Client: The site on the flagellar protein FliJ is a helical surface where aromatic and aliphatic side chains lie among glutamines and acidic residues. How does a binder cover the greasy parts while satisfying the polar groups around them?

The target sequence is: MNELPQPRHPRGKRLLPVYRQAQQQQQQALADWGQLQQKLLEEEEQRQQLLEYADDYRRQITAPSTGLIQAATIHNTLGFLAQVEQAVQGQAQQINLLKARIERAREVYLTKRGKTDGLQRLIDKLDREWEEQQQKAEQRQADEWANRAAFQRLQQGNS

The starting minibinder, 63 residues long, is: MKTESEQLKELAERVLGFALGKIESAVERGASEEEVAELTRKRQPVARFFESQIARAEARERQ

The two are predicted to dock like this:
Amino acid sequence: MNELPQPRHPRGKRLLPVYRQAQQQQQQALADWGQLQQKLLEEEEQRQQLLEYADDYRRQITAPSTGLIQAATIHNTLGFLAQVEQAVQGQAQQINLLKARIERAREVYLTKRGKTDGLQRLIDKLDREWEEQQQKAEQRQADEWANRAAFQRLQQGNS
Amino acid sequence: MKTESEQLKELAERVLGFALGKIESAVERGASEEEVAELTRKRQPVARFFESQIARAEARERQ
Repeated sequence: MNELPQPRHPRGKRLLPVYRQAQQQQQQALADWGQLQQKLLEEEEQRQQLLEYADDYRRQITAPSTGLIQAATIHNTLGFLAQVEQAVQGQAQQINLLKARIERAREVYLTKRGKTDGLQRLIDKLDREWEEQQQKAEQRQADEWANRAAFQRLQQGNS
Repeated sequence: MKTESEQLKELAERVLGFALGKIESAVERGASEEEVAELTRKRQPVARFFESQIARAEARERQ
């Protein structure tokens, strides 16, 4: 089901296109926010796995097959690990920018949700007013029938 | 003097080659299909990491 309200009040019915647009904007903002969150998780996974490989590399070459650790091997290992750390720090700035984008996307979503919620409340209020008017109209008709029946009995001179 | 993107490509080759070596070693030991698949899956995020960082460096170098 498309989650559209079913307004009774004529003004509420005219609000349906506005409500539909607000709902669509809310759903798009939610999707945008979720896509950015997923991107952050992917960036963090990339970093974590890279660091795990760096640790594996360090452990593996500190015990070469000969059992000897040479100064050139240690130097090459430290250079490799420094390059990995530099690449990770390059990503860190990108991750910080992504986190700021996520917070902005969350704020956009909350704003769109507020608009949709406000329209729903207005439609609900109009429906309550409409139902009250229908009840008053029904009571007036019932009273009018009772008065007419009483007047007819008086005119017949027997009541 | 190597550019930033060239340095990253060389680093990527070393890291991804090391990761491939781990996969090949597991196959040689007779590791299960599930273990080999998991090692292969773990290599993919690192490949994407380097792809992204190299693209970023190349974009900076074109300015």

Consultant: It uses two helices. Helix 1, including L11, V15, F18 and K22, faces target Y53, D56, Y57 and F80. Helix 2, including R41, V46, F49 and F50, faces target E45, Q46, L50 and Q91. Every structure here, and every verdict on whether a change helps or harms binding, is computed rather than measured.

Client: Call the best design at any point the parent sequence. The first variant has R43K, R48Y and F50N, all in helix 2. R43 makes a backbone hydrogen bond with target Y53, R48 grazes target Q46, and F50 rests on target L50. Does this strengthen or weaken the complex?

Consultant: It is predicted to weaken it greatly, and no reliable bound arrangement emerges. Polar asparagine is probably a poor partner for the target's leucine, though any of the three changes could contribute.

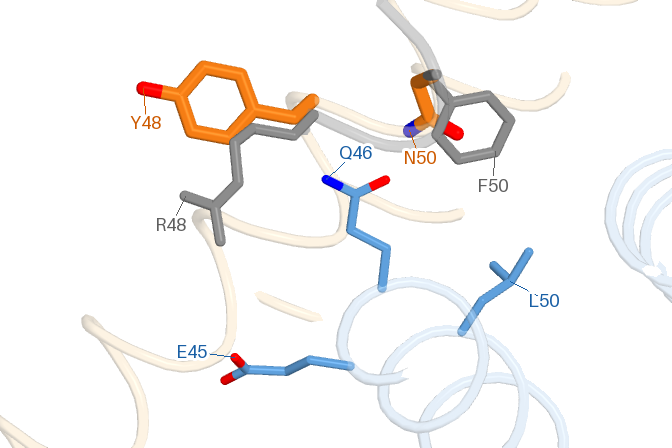
R48Y and F50N near target E45, Q46 and L50, with old side chains gray, new ones orange and target residues blue. Throughout, dashed lines are the polar contacts of just the one model drawn; the text goes by what most predictions agree on, which may be fewer bonds.

Client: K22 in helix 1 lies against target Y53 and forms a salt bridge with target D56, while R41 pairs with target E45. Is a K22R, R41K variant a stronger binder than the parent sequence, or a weaker one?

Consultant: A weaker one, by prediction. R22 keeps its salt bridge but leaves the tyrosine, and K41 has no lasting contact. Both charges are preserved, so reach and shape seem to matter too.

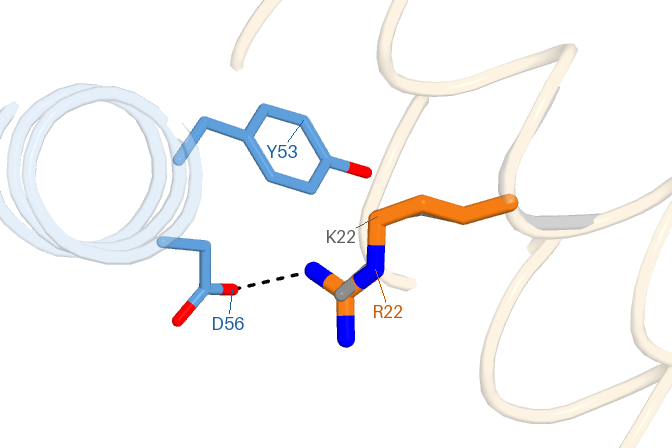
K22R beside target Y53 and D56.

Client: L11 nestles against target F80, Q83 and V84, and F18 against target D56 and Y57. Pick the word for binding with L11N and F18Y: stronger or weaker?

Consultant: Much weaker in the prediction, with no dependable placement. Asparagine likely covers the target's phenylalanine and valine poorly; the effect of the added hydroxyl at 18 cannot be separated.

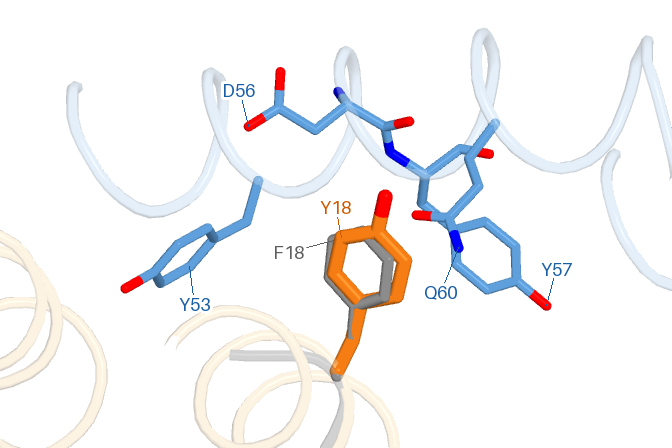
F18Y overlaid on the parent's pose, near target Y53, D56 and Y57.

Client: Take L11R, V15A and K42L. Beside L11's patch, V15 touches target L50, Y53 and F80, and in helix 2, K42 meets target Q49. Do these tighten or loosen the complex?

Consultant: They are expected to loosen it severely, leaving its geometry uncertain. A charge at 11 and a shorter side chain at 15 could both spoil the nonpolar packing around target F80.

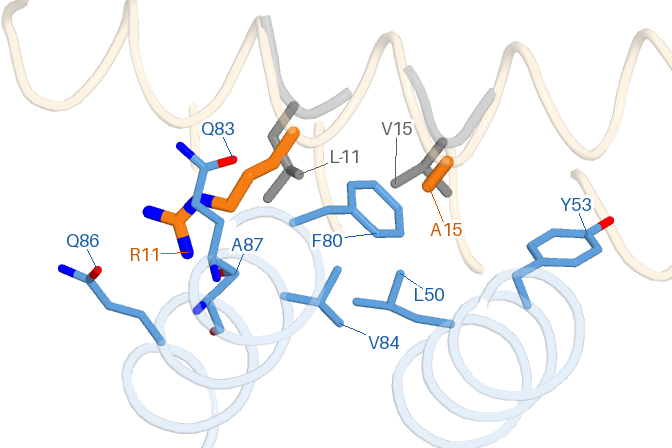
L11R and V15A overlaid on the parent's pose, near target L50, Y53, F80 and V84.

Client: R14 hydrogen-bonds to target Y57 and leans on target F80; F49 contacts target Q46, L50, A87 and Q91. Do R14W and F49Y make a stronger binder or a weaker one?

Consultant: A weaker one, as modelled. Both new rings keep the same neighbours, but the hydrogen bond goes. L11 also loses target V84, and V15 loses target L50 and F80, suggesting that the added bulk displaces helix 1.

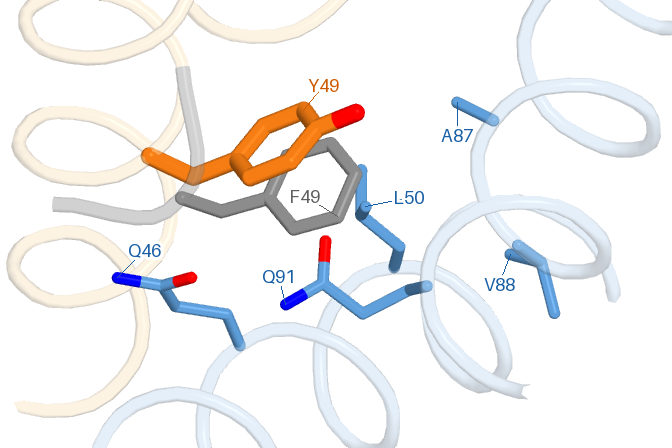
F49Y among target Q46, L50, A87 and Q91.

Client: In helix 2, F50 touches target L50 and R56 lies along target Q94. With F50Y and R56K, is binding stronger or weaker?

Consultant: Far weaker, by computation, and the binder has no convincing position. Both changes look conservative, but burying a hydroxyl can be costly, and lysine lacks arginine's flat packing surface. Either might be responsible.

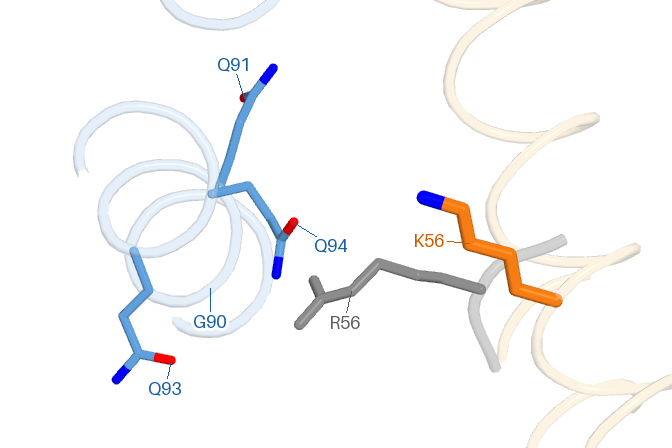
R56K near target G90, Q91 and Q94.

Client: Consider L11E, K22R and R48E. L11 covers target F80 and V84, K22 pairs with target D56, and R48 skims target Q46. Is the complex strengthened or weakened?

Consultant: Greatly weakened, the prediction says, with no trustworthy structure. Glutamate at 11 would have to shed water to sit on nonpolar side chains, a plausible part of the loss.

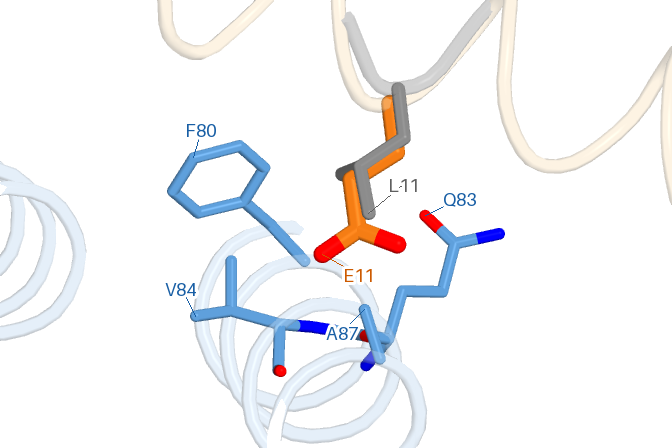
L11E overlaid on the parent's pose, near target F80, Q83 and V84.

Client: R14F, K42H and F50V replace residues that touch target Y57 and F80, target Q49, and target L50, respectively. Which describes this variant, a stronger binder or a weaker one?

Consultant: A much weaker predicted binder, whose contacts are unresolved. Phenylalanine cannot supply R14's hydrogen bond, and valine may be too short to reach the target's leucine.

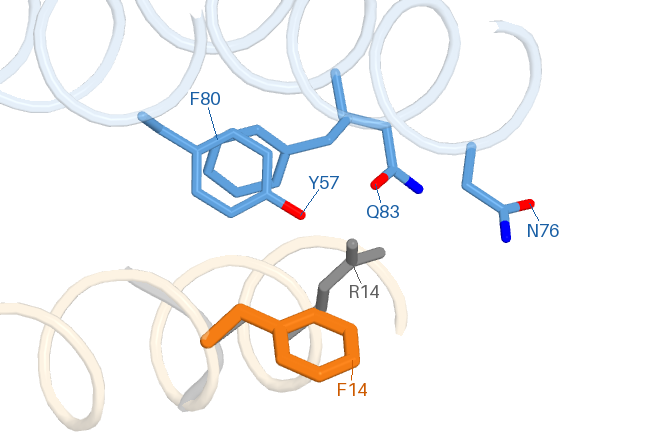
R14F overlaid on the parent's pose, near target Y57, N76 and F80.

Client: L8 in helix 1 only brushes target A87, while F49 spans target Q46, L50, A87 and Q91. For L8M with F49L, stronger or weaker?

Consultant: Computed binding is far weaker, without a settled arrangement. Leucine is still hydrophobic, so its short, branched shape may be the trouble, although L8M cannot be excluded.

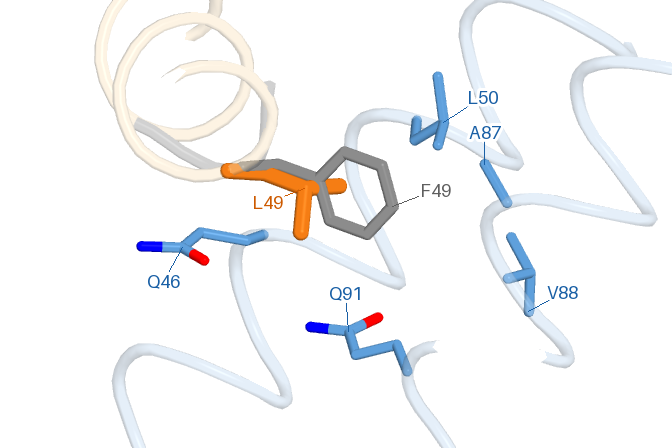
F49L among target Q46, L50, A87 and Q91.

Client: F18 lies over target D56 and Y57, and K22, a turn away, meets target Y53 and D56. Do F18L and K22R strengthen or weaken the complex?

Consultant: They weaken it sharply in the prediction, and no clear docking remains. Losing the broad ring may matter, but K22R also appears in earlier unfavorable variants.

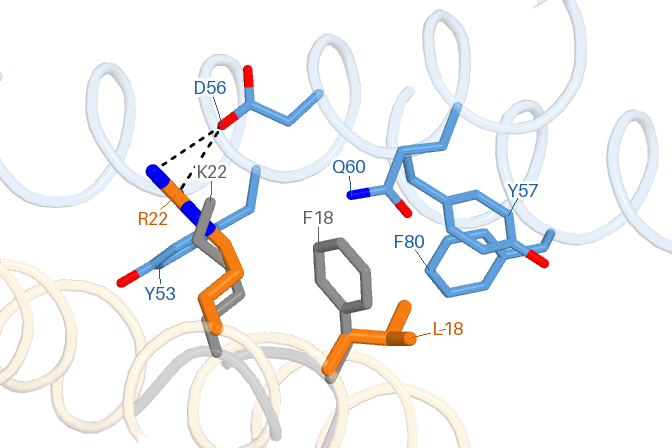
F18L and K22R near target Y53, D56 and Y57.

Client: R14 and F18 both contact target Y57, and R41 bridges to target E45. Is the R14Y, F18Q, R41Q variant a stronger or a weaker binder?

Consultant: It is expected to be much weaker, and cannot be placed reliably. Removing two positive charges and the ring at 18 probably costs both attraction to the target's acids and packing.

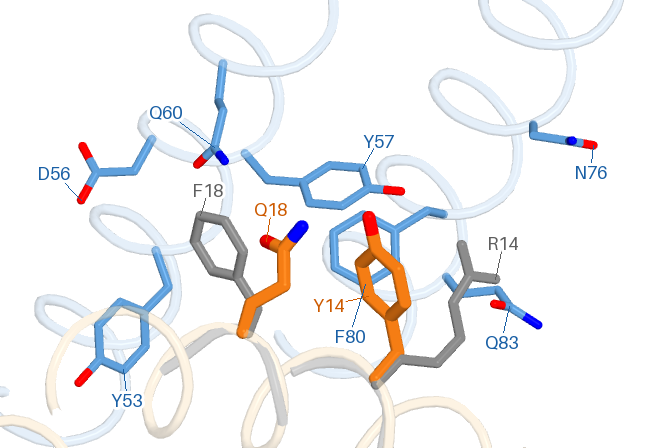
R14Y and F18Q overlaid on the parent's pose, near target D56, Y57 and F80.

Client: Now Q7E, P45T and F49M. Q7 in helix 1 has no regular partner, P45 sits against target E45 and Q46, and F49 against target Q46, L50, A87 and Q91. Stronger or weaker?

Consultant: Stronger, by prediction, so this becomes the parent sequence. E7 stays free, T45 keeps proline's partners, and M49 keeps all of phenylalanine's except target A87. Binder Q53 shifts its hydrogen bond from target Q94 to the backbone of target A87, while R14 loses its bond to target Y57. Flexible methionine may fit more easily, or removing proline may relax helix 2, but no change can be credited alone.

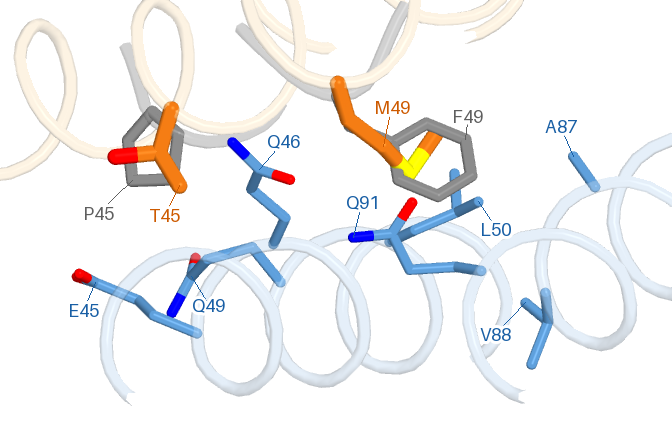
F49M and P45T near target E45, Q46, L50 and Q91.

Client: In that parent sequence, L39 and R48 of helix 2 just graze target Y53 and Q46, respectively. Do L39V and R48L strengthen or weaken the complex?

Consultant: They weaken the modelled complex. Both new residues make the same glancing contacts, so the interface does not explain it. Valine's lower preference for helices is one possibility.

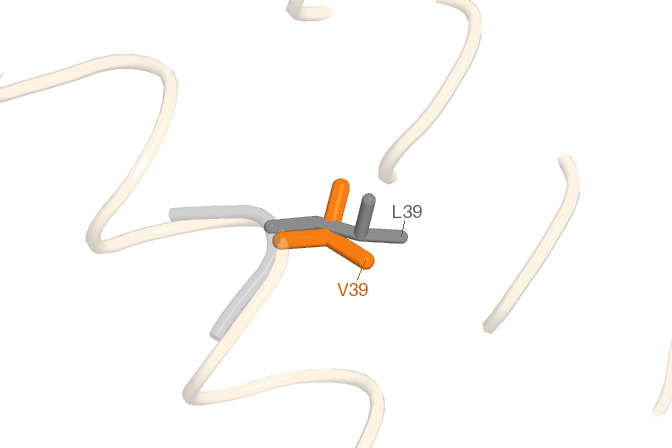
L39V, with no target residue close enough to draw.

Client: L11 still covers target F80, Q83 and V84, K22 pairs with target D56, and Q53 bonds to target A87. Do L11A, K22R and Q53H give a stronger binder or a weaker one?

Consultant: A far weaker one, as computed, with no credible bound structure. Alanine probably leaves the nonpolar patch uncovered, and histidine may miss the backbone that glutamine reaches.

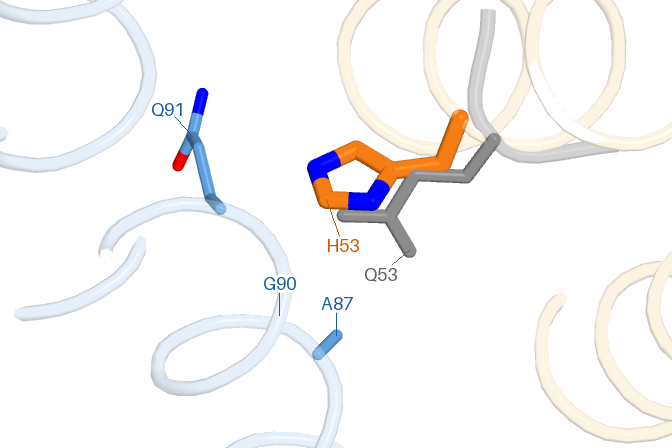
Q53H near target A87, G90 and Q91.

Client: R14 now rests only on target F80, and R56 on target Q94. Which word fits R14Y with R56K, stronger or weaker?

Consultant: Much weaker is the prediction, and the placement is doubtful. Arginine's long, flexible chain may suit position 14 better than a ring, but neither change is tested alone.

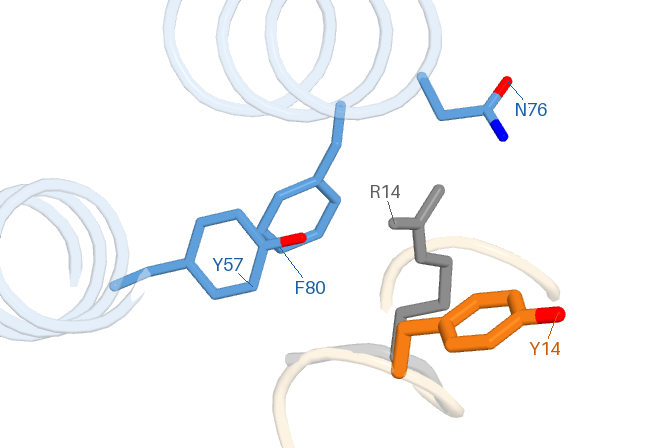
R14Y overlaid on the parent's pose, near target Y57, N76 and F80.

Client: R41H and Q53R alter the salt bridge partner of target E45 and the hydrogen bond partner of target A87. Do they tighten or loosen the complex?

Consultant: They are predicted to loosen it greatly. R53 retains the backbone bond, but H41 hardly reaches target E45, and binder F50 comes away from target L50. The lost ion pair and packing are likely causes.

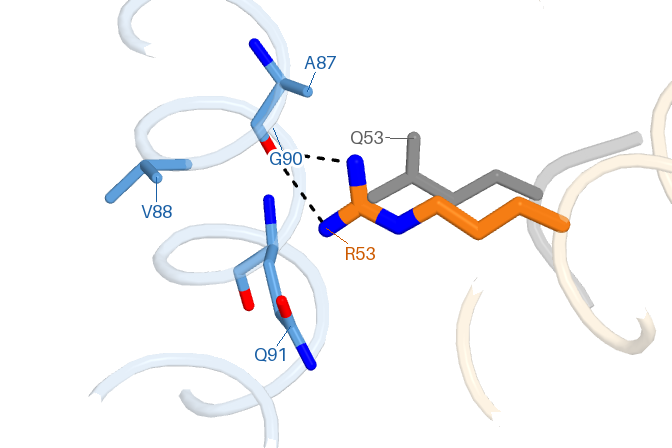
Q53R near target A87, V88, G90 and Q91.

Client: V27 in helix 1 and S52 in helix 2 have no persistent target contact. Is the V27R, S52G variant a stronger binder or a weaker one?

Consultant: A stronger one, as modelled, and both changes join the parent sequence. Neither new residue engages the target steadily, so contacts do not explain the gain. An effect on the binder's own fold or charge is conceivable.

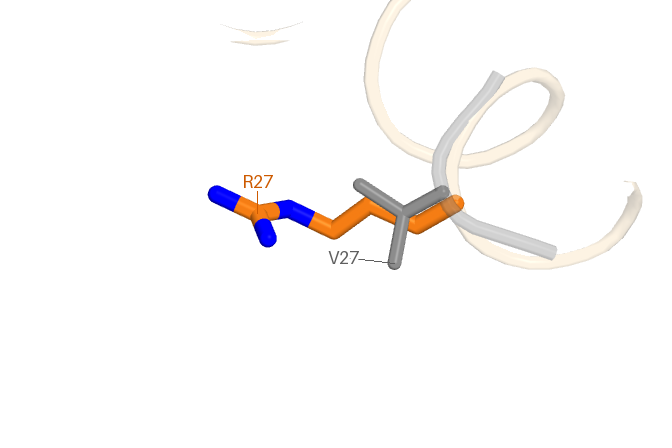
V27R, with no target residue close enough to draw.

Client: L11 touches target F80, Q83 and V84; F18 now touches target Y53, D56 and Y57; and F50 touches target L50. With L11I, F18H and F50I, stronger or weaker?

Consultant: Far weaker in the prediction, with no well-defined complex. Isoleucine preserves greasiness but alters shape, and histidine is smaller and more polar than phenylalanine, so packing may suffer on both helices.

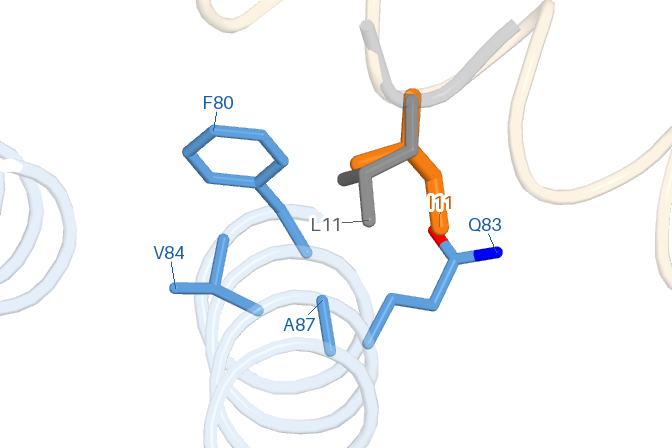
L11I overlaid on the parent's pose, near target F80, Q83 and V84.

Client: K22 lies on target Y53 and pairs with target D56, and R41 pairs with target E45. Do K22A and R41E strengthen or weaken the complex?

Consultant: They are expected to weaken it greatly, and its structure is uncertain. Neither new side chain can form the old salt bridge, and E41 probably repels target E45.

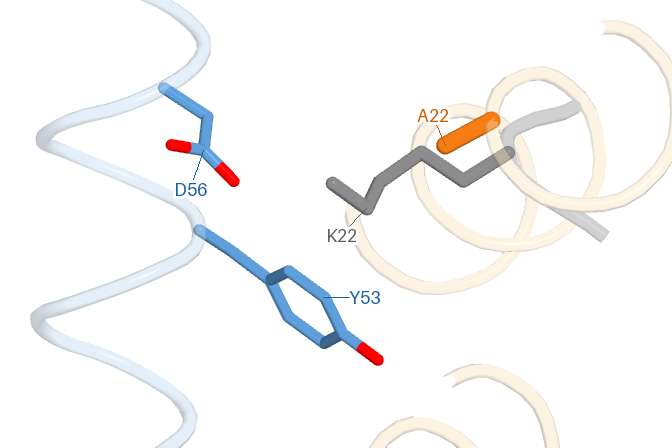
K22A beside target Y53 and D56.

Client: Which design is best overall?

Consultant: The one carrying Q7E, V27R, P45T, F49M and S52G. It is predicted to bind far better than the start, with a confidently modelled interface.

Its sequence is: MKTESEELKELAERVLGFALGKIESARERGASEEEVAELTRKRQTVARMFEGQIARAEARERQ

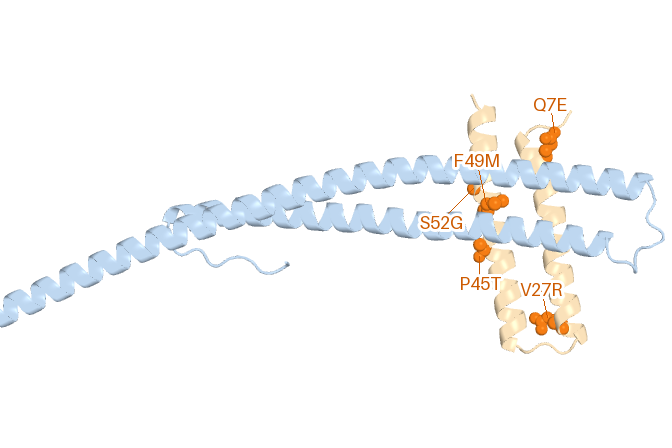
The final complex, with the target pale blue, the binder pale orange and side chains that differ from the start as orange spheres.

Client: What does this target want from a binder?

Consultant: The predictions favor a closely fitted nonpolar centre. On helix 1, that means L11 against target F80 and V84, V15 against target L50 and F80, and F18 across target Y53 and Y57. On helix 2, V46, M49 and F50 gather around target L50, with threonine at 45 nearby. Around this centre they favor K22 and R41 opposite target D56 and E45, glutamine at 53 to reach the backbone of target A87, and arginines at 14 and 56.

They disfavor variants with polar, charged or small residues at 11, rings at 14, replacements for either phenylalanine at 18 or 50, or broken salt bridges. Because the changes come in groups, each of these preferences is an inference, but together they suggest that matching charge or greasiness is not enough unless length and shape also fit.